# Mutating a minibinder against ribonuclease P protein component 4

Target, ribonuclease P protein component 4 from a Candidatus Lokiarchaeota archaeon: MTRGKKRIWKNIKDRASNQIDSYFDEIDKIYQKDMNLANRYLAICRNIGMRCKVRIPRNKKILICNNCKKLLIPGKTARVRVRHNKRTHVTITCLNCKNFKRYYVEKKQGSK

Starting binder, 86 residues: DDEEQVQFLINYMRFGIKNAALENLREILKDLVRDFGGDRPVSKMIRRFARETLEFIIARAKELPESPEKRDAIRKSEKLLKKLSQ

The target's site combines a helical face, including Tyr31, Ile62 and Leu63, a loop around Pro74, and strands bearing Val80, Val82, Val90 and Tyr103. The binder's first helix reaches from the helical face to target Val105, while its second lies against the loop and strands.

Every structure and outcome here is computed rather than measured. Each trial mutates the working design, meaning the best binder so far.

## Trial 1: D35W

Binder Asp35, in helix 2, rests against target Val82 and His84. Grafting D35W onto the starting binder greatly improves its predicted grip. Trp35 packs against Arg83 and His84 and hydrogen-bonds to the Val82 backbone, and the binder's pose shifts. A broad ring probably covers this strand better than a small carboxylate. D35W is carried forward.

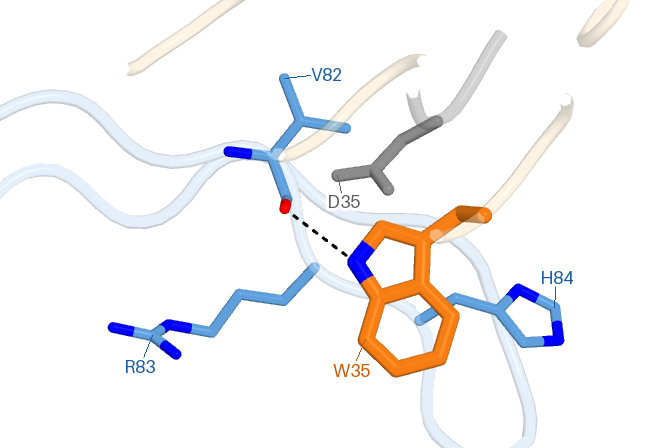
D35W beside target Val82, Arg83 and His84, with the old side chain gray, the new one orange and target residues blue. Throughout, dashed lines are the polar contacts of just the one model drawn; the text follows the consensus of the predictions, so the two can differ.

## Trial 2: D2F

Binder Asp2, at the start of helix 1, hydrogen-bonds to the target's Lys107 backbone and sits near the like-charged Glu106. After D2F, the binder shows a predicted gain in affinity over the working design. Phe2 packs along Val105, Glu106 and Lys107, plausibly replacing repulsion with nonpolar contact. The working design becomes D2F+D35W.

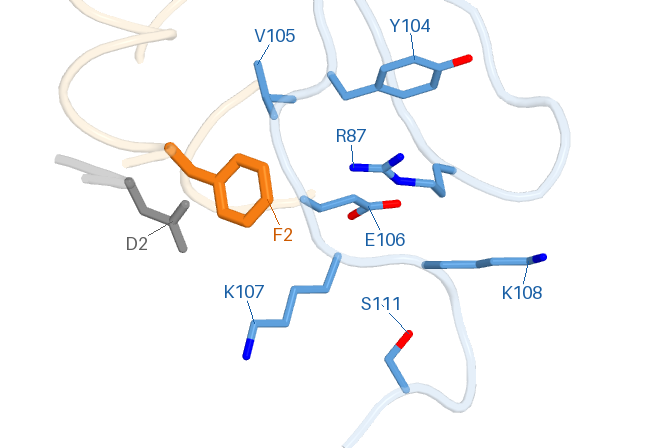
D2F near target Val105, Glu106 and Lys107.

## Trial 3: Q5R

Binder Gln5, in helix 1, hydrogen-bonds to target Arg58 and touches Tyr103. Against the working design, Q5R is computed to be about equivalent. Arg5 keeps Tyr103 but bonds to the Tyr104 backbone instead of Arg58, apparently an even trade. Gln5 stays.

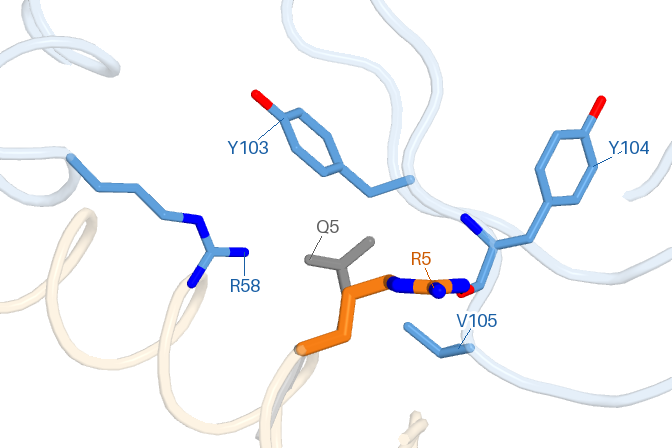
Q5R with target Arg58, Tyr103, Tyr104 and Val105.

## Trial 4: R40L

Binder Arg40, in a loop, only grazes target His84. Once R40L is made, the binder is expected to grip about as tightly as the working design. Leu40 finds no lasting contact, so its hydrophobic surface presumably has nothing to cover. Arg40 remains.

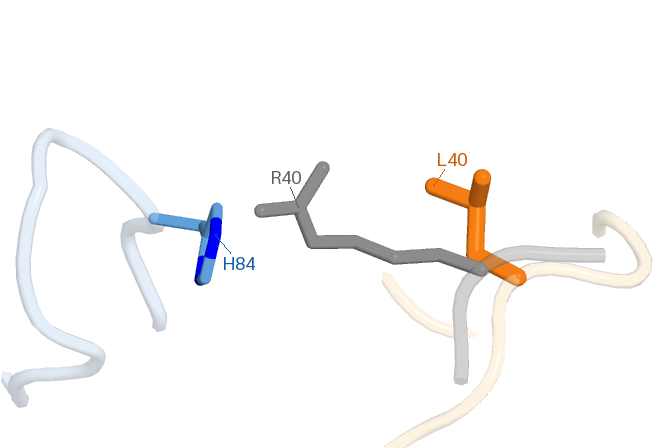
R40L and target His84.

## Trial 5: Y12S

Binder Tyr12, in helix 1, nestles among target Ile62, Leu63, Leu72, Pro74 and Ile92 and hydrogen-bonds to the Leu72 backbone. The Y12S variant is predicted to bind far more weakly than the working design. No reliable bound structure emerges, so new contacts cannot be read. Serine is probably too short to fill the hydrophobic pocket or reach that backbone. Tyr12 is kept.

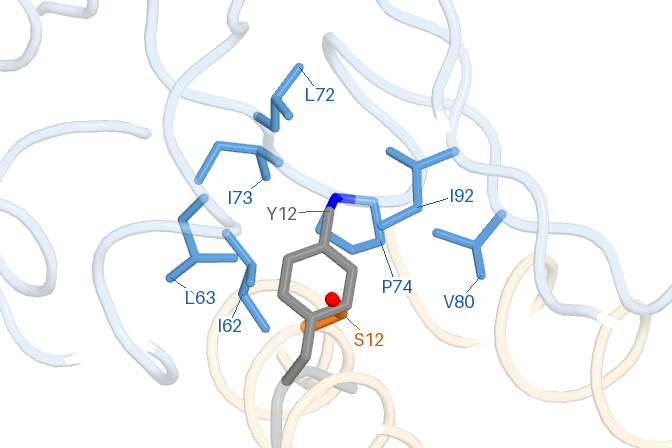
Y12S among target Ile62, Leu63, Leu72, Pro74 and Ile92.

## Trial 6: L9Y

Binder Leu9, in helix 1, lies against target Val90 and Tyr103. Introducing L9Y loosens the working design's predicted grip. Tyr9 touches Ile62, Tyr103 and Val105 but leaves Val90. Binder Gln5 and Phe8 both lose Tyr103, and Gln5 loses its bond to Arg58, suggesting that the larger ring crowds its neighbors. Leu9 stays.

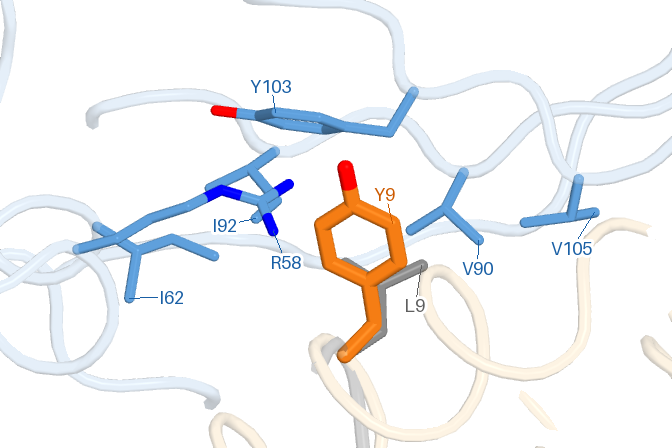
L9Y near target Ile62, Val90, Tyr103 and Val105.

## Trial 7: F49Y

Binder Phe49, in helix 3, contacts target Val82 and Val90. After F49Y, modelled affinity is roughly level with the working design. Tyr49 covers the same valines, and its hydroxyl finds no target partner, which may be why it adds nothing. Phe49 is retained.

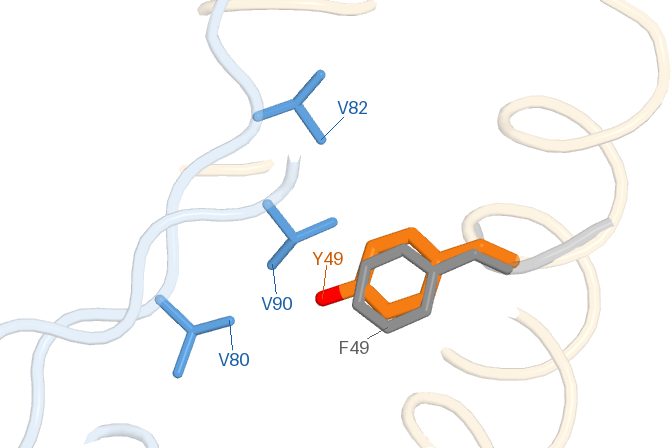
F49Y beside target Val80, Val82 and Val90.

## Trial 8: F2N

Binder Phe2 lies along target Val105, Glu106 and Lys107. Compared with the working design, F2N is computed to be worse. Asn2 touches Glu106 and bonds to the Lys107 backbone, much as aspartate did, but misses Val105. Since asparagine is uncharged, relieving repulsion seems insufficient to explain phenylalanine's advantage, and the ring's packing likely matters. Phe2 stays.

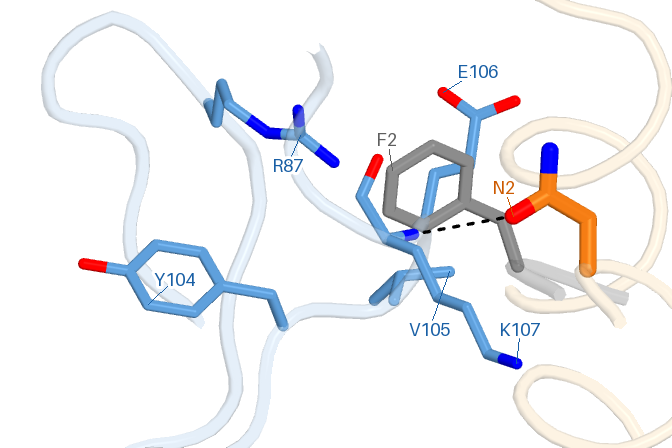
F2N near target Val105, Glu106 and Lys107.

## Trial 9: F15Y

Binder Phe15, in helix 1, rests on target Asp28 and Leu63. With F15Y in place, the binder should, by prediction, hold about as tightly as the working design. Tyr15 adds a hydrogen bond to Asp28 and contact with Ile73. Binder Gly16, however, loses its backbone bond to target Tyr31, perhaps offsetting the gain. Phe15 remains.

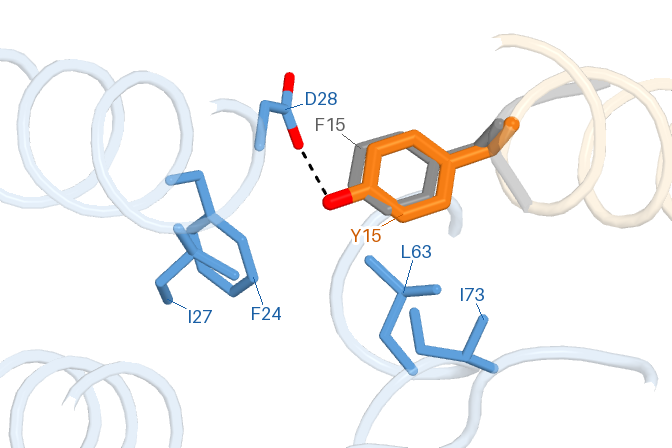
F15Y with target Asp28, Leu63 and Ile73.

## Trial 10: F36L

Binder Phe36, in helix 2, touches target Val82. The F36L variant and the working design are predicted to bind about equally. Leu36 has no persistent target contact, so this ring appears dispensable, possibly because binder Trp35, Ile46 and Phe49 also cover Val82. Phe36 is kept.

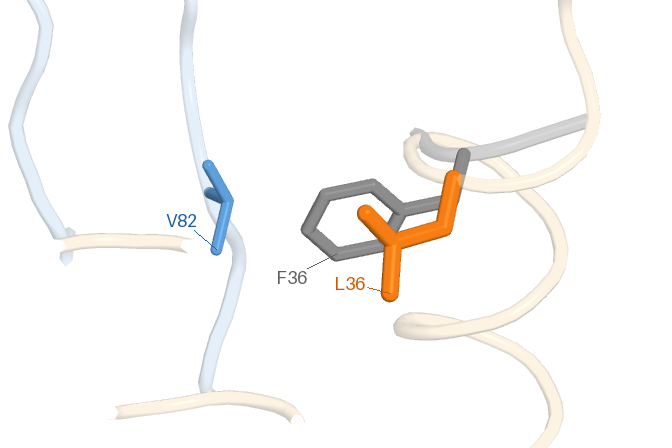
F36L and target Val82.

## Trial 11: R34E

Binder Arg34, in helix 2, sits close to the like-charged target Arg81. Adding R34E leaves the working design's predicted grip essentially unchanged. Glu34 only brushes Arg79, while binder Asp31 moves its salt bridge from Arg81 to Arg79. The charge reversal seems to reshuffle pairings without adding any. Arg34 stays.

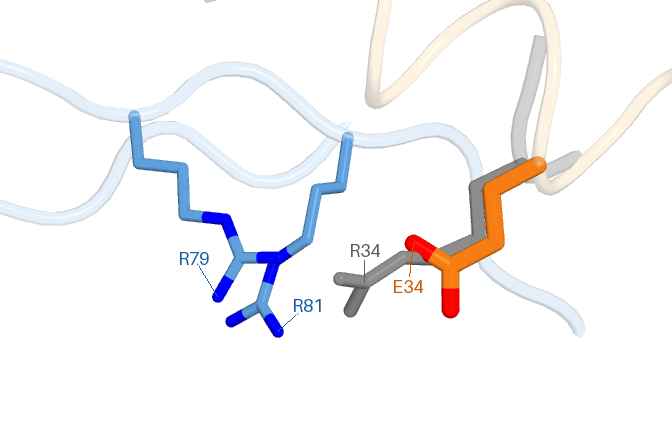
R34E near target Arg79 and Arg81.

## Trial 12: R40Q

The binder's loop residue Arg40 makes only glancing contact with target His84. After R40Q, expected affinity is on a par with the working design. Gln40 touches His84 just as lightly. Together with R40L, this suggests a peripheral position. Arg40 remains.

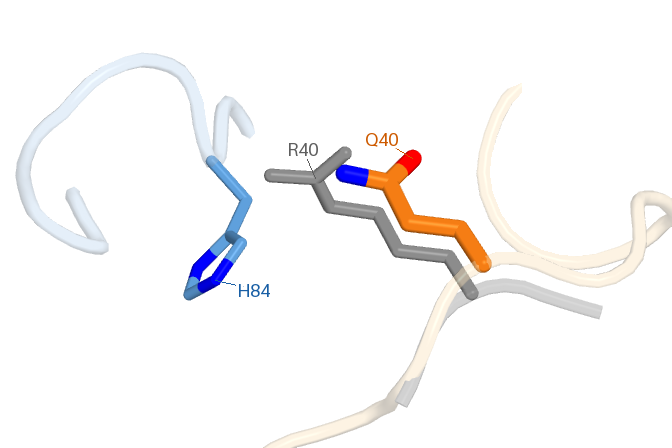
R40Q and target His84.

## Trial 13: W35F

Binder Trp35 now covers target Val82, Arg83 and His84. Set against the working design, W35F is computed to be roughly equivalent. Phe35 covers the same stretch. Phenylalanine has no side-chain hydrogen-bond donor, so the benefit at this position probably comes from aromatic packing. Trp35 is retained.

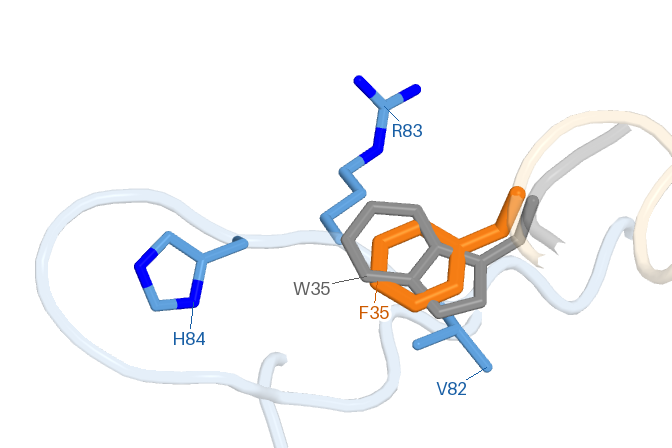
W35F beside target Val82, Arg83 and His84.

## Trial 14: I28F

Binder Ile28, in helix 2, meets the target loop at Pro74 and Gly75. Once I28F is made, the binder is predicted to grip more loosely than the working design. Phe28 keeps those contacts, but binder Met13 loses Pro74, and binder Gly16 and Asn19 lose hydrogen bonds to target Tyr31 and Asp28, respectively. The extra bulk may nudge helix 1 out of position. Ile28 stays.

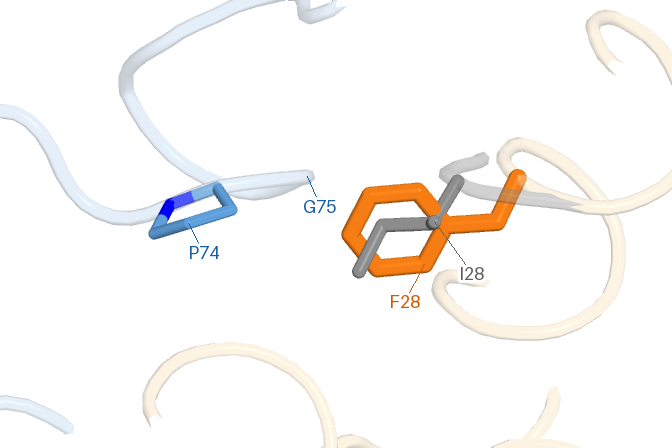
I28F against target Pro74 and Gly75.

## Trial 15: S43W

Binder Ser43, in a loop, makes marginal contact with target Glu106. The S43W variant is expected to bind far more weakly than the working design. Trp43 reaches His84, while binder Phe36 loses Val82, and binder Gly16 and Asn24 lose hydrogen bonds to target Tyr31 and Gln32. Accommodating the ring may displace the binder, though the contacts do not fully explain so large a drop. Ser43 is kept.

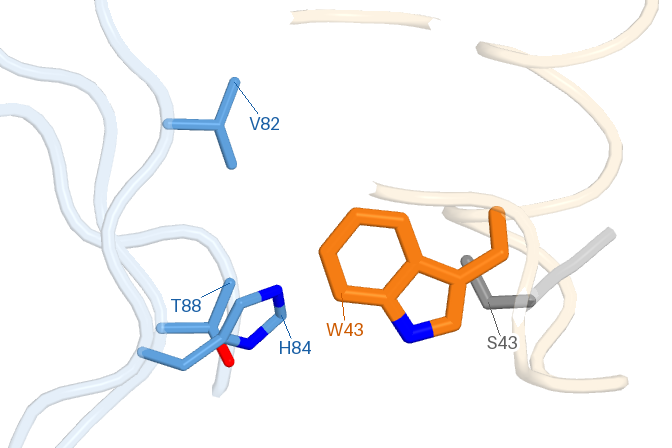
S43W near target Val82, His84 and Thr88, with the old binder overlaid on the new pose.

## Trial 16: W35E

Binder Trp35 lies across target Val82, Arg83 and His84. Grafting W35E onto the working design greatly loosens its predicted grip. Glu35 hydrogen-bonds to His84 and Thr88 but leaves Val82 and Arg83, and distant contacts with target Asp28, Tyr31 and Pro74 are lost. As with the original aspartate, a carboxylate seems a poor substitute for a ring here, even when it finds polar partners. Trp35 stays.

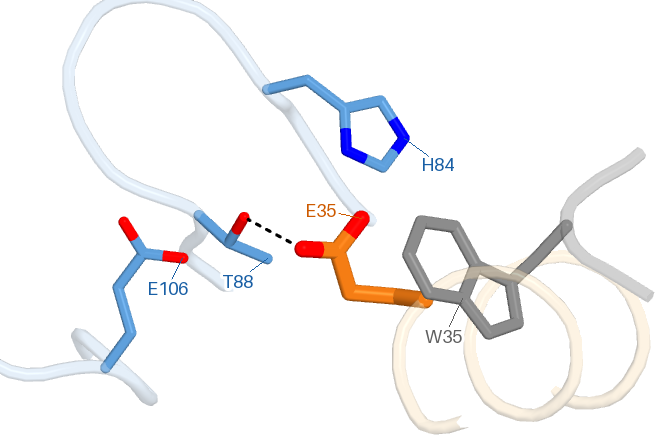
W35E near target His84, Thr88 and Glu106, with the old binder overlaid on the new pose.

## Trial 17: R34V

Binder Arg34 carries its positive charge near target Arg81. After R34V, predicted affinity roughly matches the working design. Val34 makes no sustained target contact. Neither removing nor reversing the charge helps, so the repulsion probably costs little. Arg34 remains.

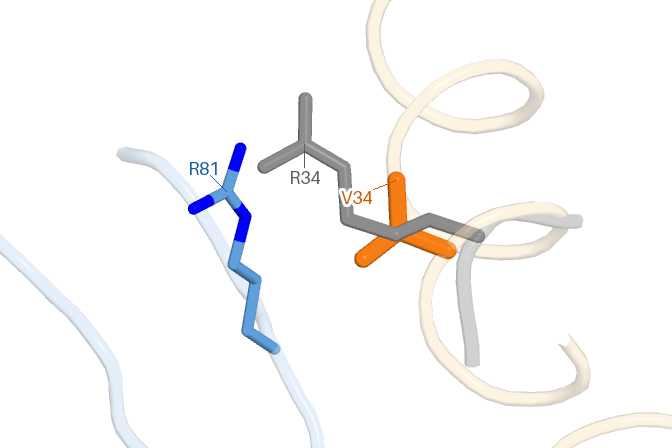
R34V and target Arg81.

## The final design

The best design overall is D2F+D35W, predicted to bind far better than the starting binder, with a confidently modelled interface.

Final sequence: DFEEQVQFLINYMRFGIKNAALENLREILKDLVRWFGGDRPVSKMIRRFARETLEFIIARAKELPESPEKRDAIRKSEKLLKKLSQ

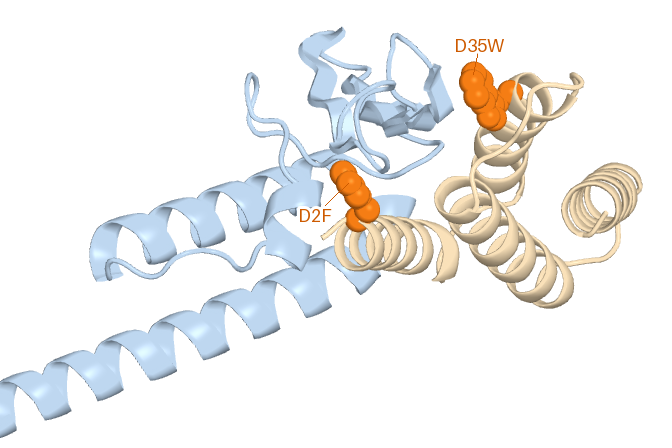
The whole final complex, with the target pale blue, the binder pale orange, and the D2F and D35W side chains as orange spheres.

## What this target wants from a binder

The predictions favor aromatic side chains at three binder positions. Tyr12 fills the target pocket around Ile62, Leu63, Leu72 and Ile92, and serine cannot replace it. Position 35 covers target Val82 to His84, where tryptophan or phenylalanine serves and acidic residues fare far worse. Position 2 lies along target Val105 to Lys107, where phenylalanine outperforms aspartate and asparagine.

Between these anchors, the predictions favor the aliphatic binder residues Leu9 and Ile28 over the larger rings tried, and the small Ser43 over tryptophan. Binder positions 15 and 49 accept phenylalanine or tyrosine, and positions 5, 34, 36 and 40 tolerate the substitutions tested. The predictions argue against shrinking the anchors, placing an acid at position 35, or adding bulk that disturbs neighboring contacts, and an extra hydrogen bond is no guarantee of a gain.